The target here is a nucleotidyltransferase domain-containing protein from Bacteria, and the binder is a 68-residue minibinder.

Target: MHGLTKRDMEYILEAVKKHPEIKEVILYGSRAMGNHKKGSDVDLALVGEEVTQKVLRKVYDDLNEELPLPYFFDVLIYHEITNQELKKHIDNLGKSIYKA

Starting binder: SEERERRIRELRELIEAFIILIIRLIEALREAIESEDKDEEEIRRIIRRIELSTRYLIGYIRELIRLL

Computed backbone of the complex, before any changes:
């Protein structure tokens, strides 16, 4: 599924579910478009009006440094996006992988 | 068994993925060391991640060998 195994998804959800502020997670970038290569980054947008930079940092650290996931993760907060091209990409091509 | 064969395929994929990650981490480490404005905290984080990722990789290789 987008180059992510069931094991990968279980770890990602473990990191996300620690934080009830996160209402949805959207996968975007090359993996969402289906044109990723082996080793492509995993790009995630955290959705939730109460998601803070502290929550983002904890999720980022879990995914990139603490859990046994073999990827670089890019993580952002959806409501803080100022780049309109990125927002359009997420809105049009993003794939929801978690809803609270 | 079918379960054994599925695990072998999973391990081969994990091993490949961790190898790719470790290669990228080594490249990131080289760039960090060669930077004019070295960030020692960043370098330490990369080294720690290489160590952890290598431990995972070796563990998966040993498990694969046991199943072959």
């Amino acid at each position: 599924m987008h180059g992510l195994t069931k094991r990968d998804m279980e770890y990602i959800l473990e990191a996300v579910k620690k934080h009830p502020e996160i209402k949805e997670v959207i996968l975007y970038g090359s993996r969402a478009m289906g044109n990723h290569k082996k080793g492509s980054d995993v790009d995630l947008a955290l959705v939730g009006e109460e998601v803070t930079q502290k929550v983002l940092r904890k999720v980022y650290d879990d995914l990139n440094e603490e859990l046994p996931l073999p990827y670089f993760f890019d993580v952002l907060i959806y409501h803080e996006i100022t780049n309109q091209e990125l927002k359009k990409h997420i809105d049009n091509l993003g794939k929801s992988i978690y809803k609270a | 068994s079918e379960e054994r064969e599925r695990r072998i395929r999973e391990l081969r994929e994990l091993i490949e993925a961790f190898i790719i990650l470790i290669i990228r981490l080594i490249e990131a480490l080289r760039e960090a060391i060669e930077s004019e404005d070295k960030d020692e905290e960043e370098i330490r984080r990369i080294i720690r991640r290489i160590e952890l990722s290598t431990r995972y990789l070796i563990g998966y290789i040993r498990e694969l060998i046991r199943l072959l």

Nobody has made or tested any of these binders: the structures are computed, and so is every effect on binding described below.

The first variant is R49Q, on helix 2 of the binder. Against the target, R49Q is predicted to make for an unchanged binder, so R49 stays. In the starting design, the R49 side chain H-bonds to the backbone of the target's N64 and Y71 and rests against N64. Q49 keeps only marginal contact with N64, E65 and F72, and the salt bridge from binder R45 to target E65 goes too. Binder L52 and Y56 pick up contacts with the target's E65 and E66, which may be what evens things out.

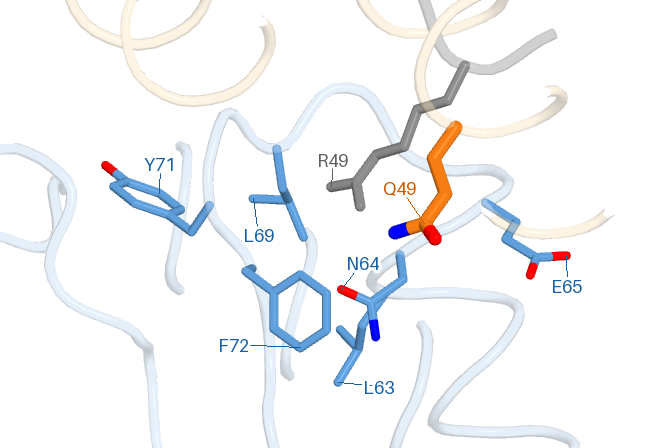
Close-up of R49Q, old side chain gray and new one orange, with target residues L63, N64, E65, L69, Y71 and F72 in blue. The close-ups each come from a single predicted structure, whose polar contacts are dashed; the text follows the consensus of the predictions, so the two can differ.

Next is L52K, also on helix 2. L52K on the binder: predicted binding up vs. the incumbent, so K52 is carried forward. L52 had only a glancing contact with the target's E65. K52 forms a salt bridge with target E66, and its side chain H-bonds to the backbone of E65 and E66. A positive charge beside two acidic residues is a likely reason for the gain, where leucine offered those charges nothing.

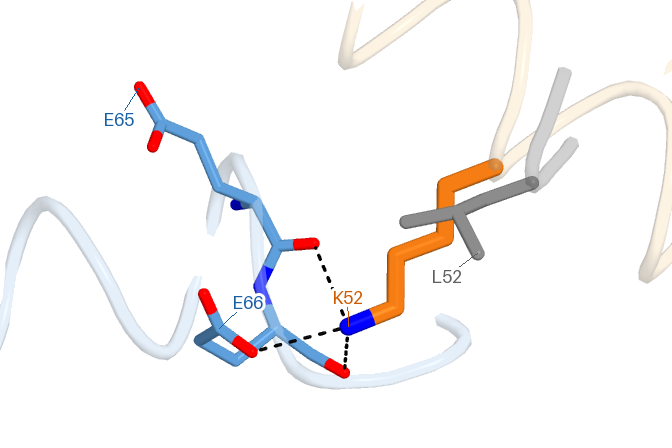
Close-up of L52K, with the target's E65 and E66 drawn in blue.

Then a triple: E16K+R49E+Y60F, with the first on helix 1 and the other two on helix 2. This combination within the binding region is predicted to disfavor binding to the target strongly, and the incumbent stands. E16 had a salt bridge with the target's K38, and K16 has no steady contact at all. E49 still touches N64 but now sits near the like-charged E65. F60 has no hydroxyl, so the H-bond from binder Y60 to target R7 is gone. Two charge reversals probably hurt, but the variant can't say how much each substitution costs.

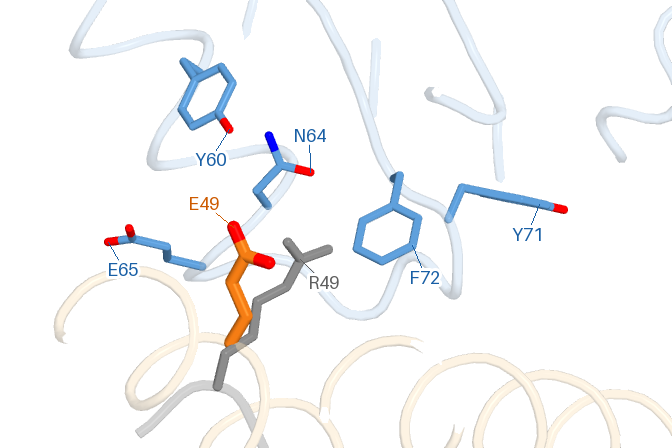
Close-up of R49E, with target residues Y60, N64, E65, Y71 and F72 in blue.

L21H goes back to helix 1. Judged against the incumbent, the L21H variant's predicted hold on the target is firmer, and H21 joins the design. The contacts don't really explain it: L21 lies against the target's P70, Y71 and F72, H21 lies against the same three, and nearby binder F18 even loses its contact with L69. One guess is that a ring with some polar character suits this proline-and-aromatic patch better than a plain aliphatic chain.

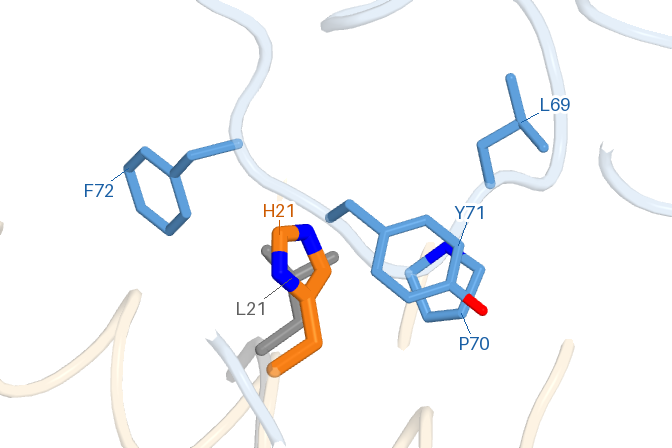
Close-up of L21H, with target residues L69, P70, Y71 and F72 in blue.

L14W+F18Q+K52L changes two helix 1 positions and puts leucine back at 52. Computationally, the binder carrying all three bound far less favorably than the incumbent, so none is kept. W14 still covers the target's R7, as L14 did. F18 had been sitting against P68 and P70, whereas Q18 only grazes them. L52 gives up the salt bridge with E66 and the H-bond to the backbone of E65. Losing a greasy contact and a charge pair together plausibly accounts for much of the drop, though the tryptophan's share is unknown.

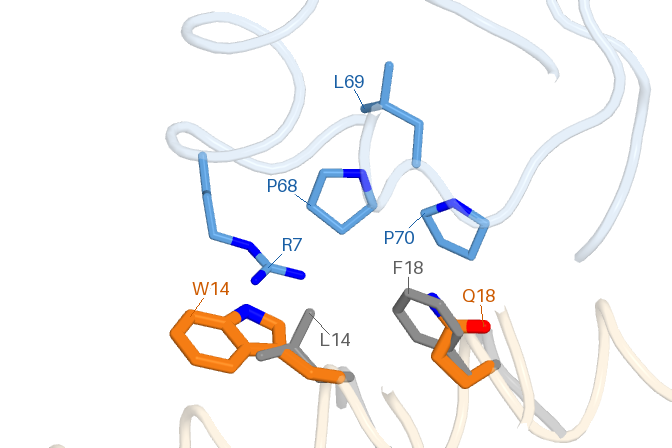
Close-up of F18Q and L14W, with target residues R7, P68, L69 and P70 in blue.

H21W+R49Y+K52Y puts three large aromatics into the interface. Against the incumbent, the trio is predicted to leave the binder a much poorer one, and it is dropped. W21 still reaches P70, Y71 and F72, and Y49 still lies on N64, E65 and F72, but the R49 H-bond to the backbone of N64 is lost. Y52 rests on E65 without the salt bridge K52 had with E66. Neighbors on helix 1 suffer as well: E16 loses its salt bridge with target K38, I20 its contact with K38, and A17 its contact with P70. Tyrosine can't replace a positive charge next to acids, which is probably part of the story, but the three effects can't be separated.

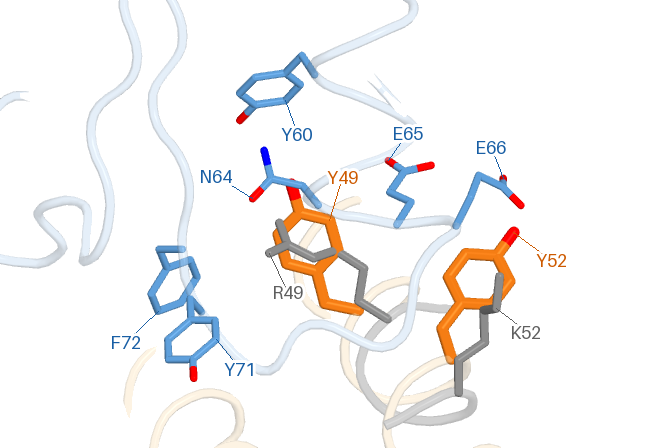
Close-up of R49Y and K52Y, with target residues Y60, N64, E65, E66, Y71 and F72 in blue.

L14D is a single substitution on helix 1. Against the target, L14D is predicted to make for a much worse binder, so L14 stays. L14 sits against the target's R7. D14 does form a salt bridge with R7, which looks good on paper, but it also ends up near the target's D8, a like charge. The likely lesson is that the new charge pair doesn't repay the lost nonpolar contact and the repulsion from D8.

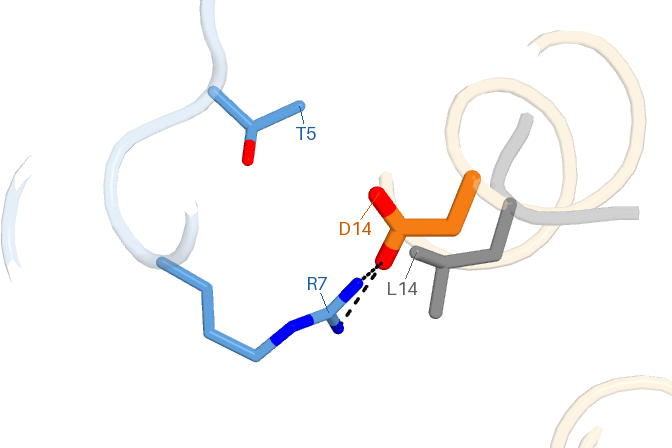
Close-up of L14D, with the target's T5 and R7 in blue.

A17L+I19T+I26F is all on helix 1. These three on the binder: predicted binding up vs. the incumbent, and all are carried forward. A17 touched only the target's P70, while L17 covers K38, P70 and Y71. Positions 19 and 26 have no steady target contact before or after. The larger nonpolar side chain at 17 is the only direct contact gain among the three, so it is the natural suspect, but T19 and F26 might contribute in ways the contacts don't show.

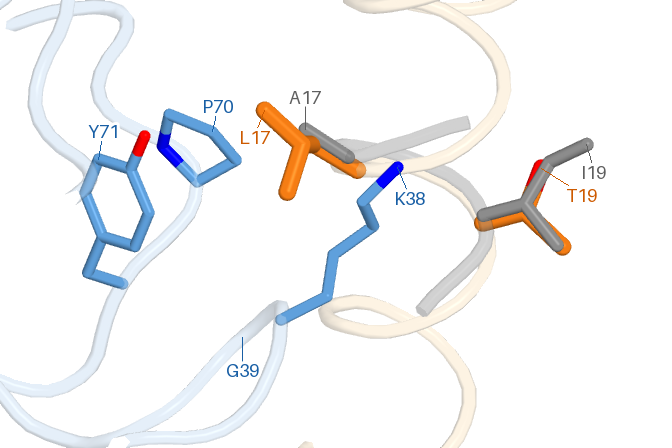
Close-up of A17L and I19T, with target residues K38, G39, P70 and Y71 in blue.

I20E tests a charge on helix 1. I20E within the binding region is predicted to disfavor binding to the target, and I20 is retained. I20 lies along the target's K38. You might expect a glutamate to pair with that lysine, but E20 makes no steady contact with the target, and L17 loses its contact with Y71. The lost nonpolar contact is the likeliest cost, with no salt bridge to pay for it.

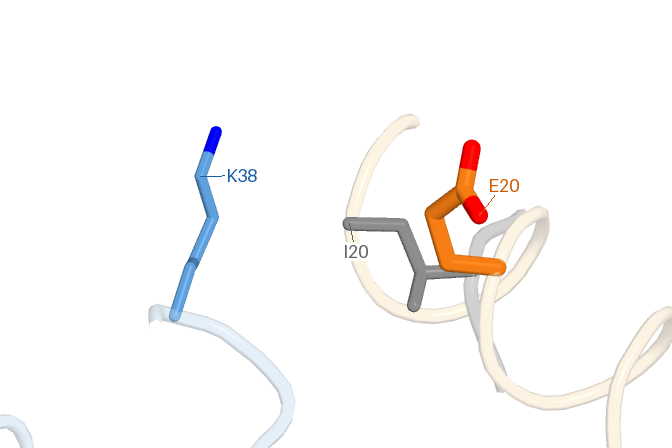
Close-up of I20E, with the target's K38 in blue.

L17G strips the side chain from a position that changed earlier. Judged against the incumbent, the L17G variant's predicted hold on the target is looser, so L17 stays. The leucine's contacts with K38, P70 and Y71 shrink to a faint touch on P70. That supports a real role for a side chain at 17, although glycine also tends to loosen a helix, so lost contact may not be the whole cost.

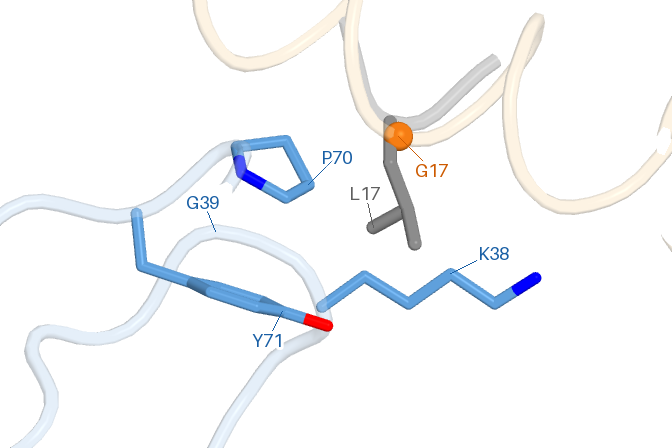
Close-up of L17G, with target residues K38, G39, P70 and Y71 in blue.

F18W+L25Q+Y60F mixes two helix 1 substitutions with one on helix 2. Computationally, the binder carrying them bound unfavorably compared with the incumbent, and all three are discarded. W18 keeps the F18 contacts with P68 and P70 and adds L69, and Q25 still rests on F72 as L25 did. F60, though, loses the H-bond from Y60 to target R7, and R49 swaps its H-bond to the backbone of N64 for a salt bridge with E65. The missing hydroxyl is a reasonable suspect, but nothing here isolates it.

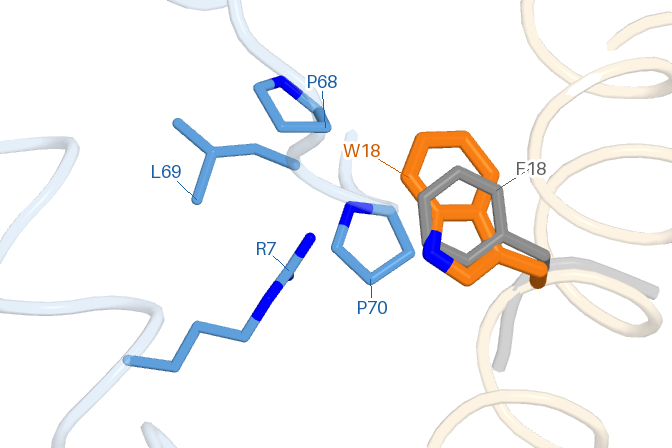
Close-up of F18W, with target residues R7, P68, L69 and P70 in blue.

E51G is on helix 2. Against the incumbent, E51G is predicted to leave the binder essentially unchanged, and E51 is kept. Neither residue has a steady contact with the target, which fits the flat result.

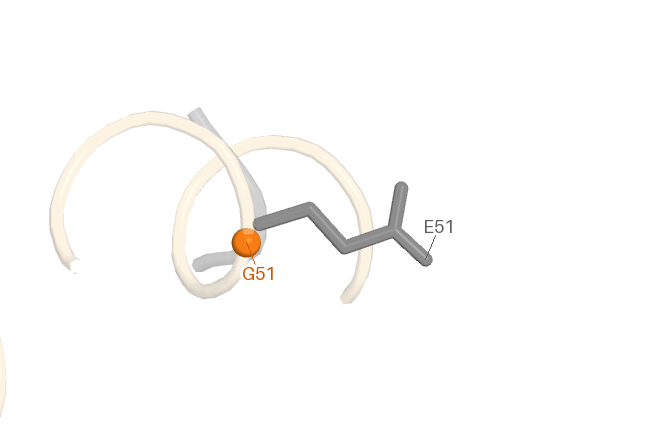
Close-up of E51G, where no target residue is close enough to be drawn.

H21F+L25E+R45Y covers two helix 1 positions and one on helix 2. Against the target, the combination is predicted to make for a much worse binder, so the incumbent holds. F21 touches the same P70, Y71 and F72 as H21, and E25 still touches F72. R45 had salt bridges with the target's D61 and E65, while Y45 manages an H-bond to D61 and contact with Y60 and E65. Giving up a positive charge between two acids probably hurts, but E25 and F21 could be to blame too.

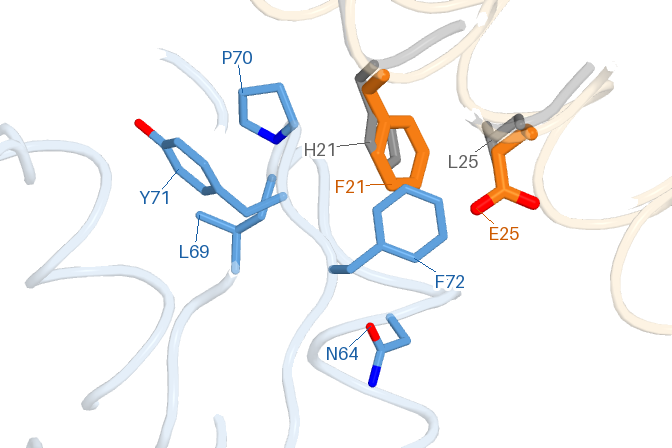
Close-up of H21F and L25E, with target residues N64, L69, P70, Y71 and F72 in blue.

R49H returns to a familiar position on helix 2. R49H on the binder: predicted binding well down vs. the incumbent, so R49 stays. R49 H-bonds to the backbone of N64 and rests on N64 and E65, while H49 only skims those two. The shorter side chain, with less positive charge, likely gives up too much. Still, R49Q lost similar contacts in the starting design and came out even, so the cost seems to depend on the surrounding sequence.

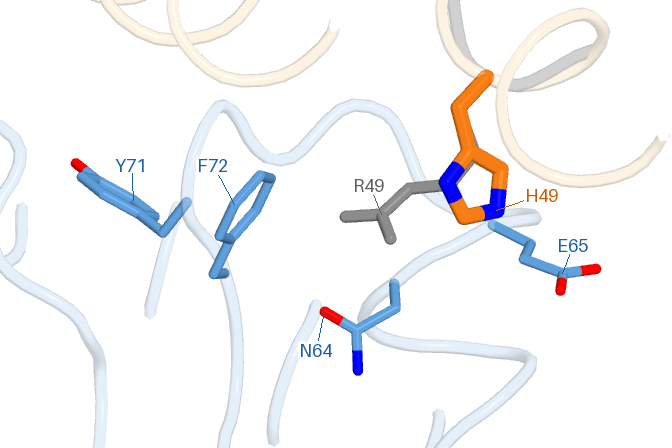
Close-up of R49H, with target residues N64, E65, Y71 and F72 in blue.

E41D keeps the charge and shortens the side chain. E41D, on helix 2 of the binder, is predicted to have a neutral influence on binding to the target, and E41 stays. Neither version has a steady target contact, so little change is unsurprising.

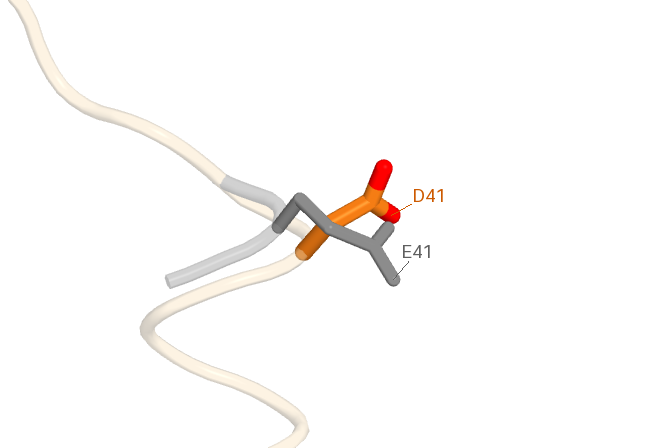
Close-up of E41D, where no target residue is close enough to be drawn.

I65R sits late in helix 2. Judged against the incumbent, the I65R variant's predicted hold on the target is neither firmer nor looser, and I65 is kept. Again there is no steady target contact before or after, so the added charge has nothing obvious to act on.

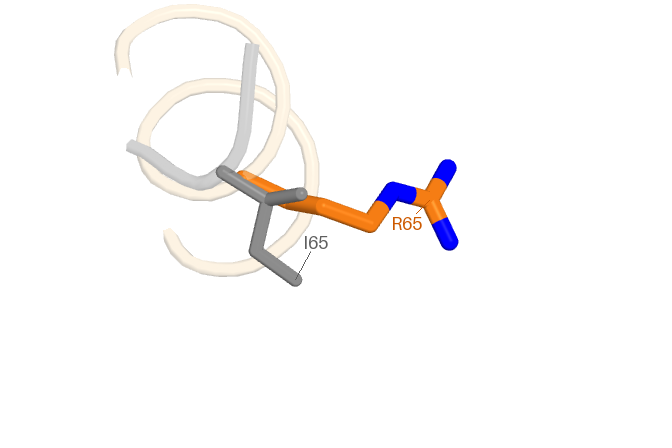
Close-up of I65R, where no target residue is close enough to be drawn.

The overall best is therefore the starting design plus L52K, L21H and A17L+I19T+I26F, and it is predicted to bind far better than the start.

Final binder: SEERERRIRELRELIELFTIHIIRLFEALREAIESEDKDEEEIRRIIRRIEKSTRYLIGYIRELIRLL

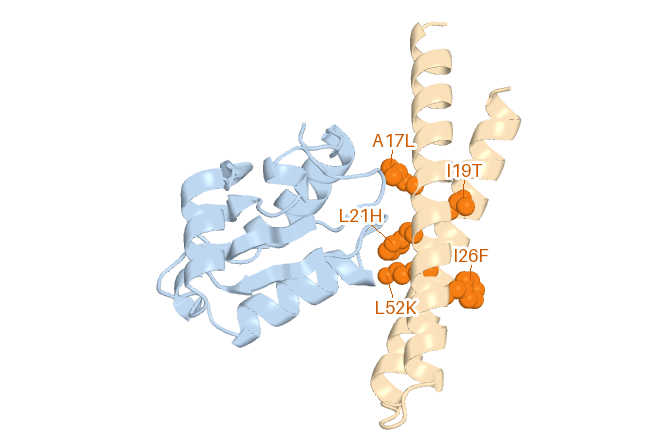
The whole final complex, target pale blue and binder pale orange, with the side chains that differ from the start as orange spheres.

So what does this target want? On helix 1, the predictions favor nonpolar side chains at 14 and 20, over R7 and K38, and an acid at neither. They favor leucine over glycine at 17, against K38, P70 and Y71. At 21, histidine beats leucine on the P70–F72 stretch, while phenylalanine and tryptophan were only seen in losing combinations. An aromatic at 18 looks sensible against P68 and P70, and E16 pairs well with K38, though neither was tested alone.

On helix 2, the target's D61, E65 and E66 call for positive charge. Lysine at 52 has the clearest support, arginine at 49 is favored over histidine in the later design, and arginine at 45 is a reasonable keep. Y60, with its H-bond to R7, is worth holding on to, though its loss was never isolated. What to avoid is acid facing that acidic stretch, and trusting a new salt bridge to make up for lost nonpolar contact, as L14D shows. Positions 41, 51 and 65 look tolerant of the changes tried, so they matter little to the predicted interface.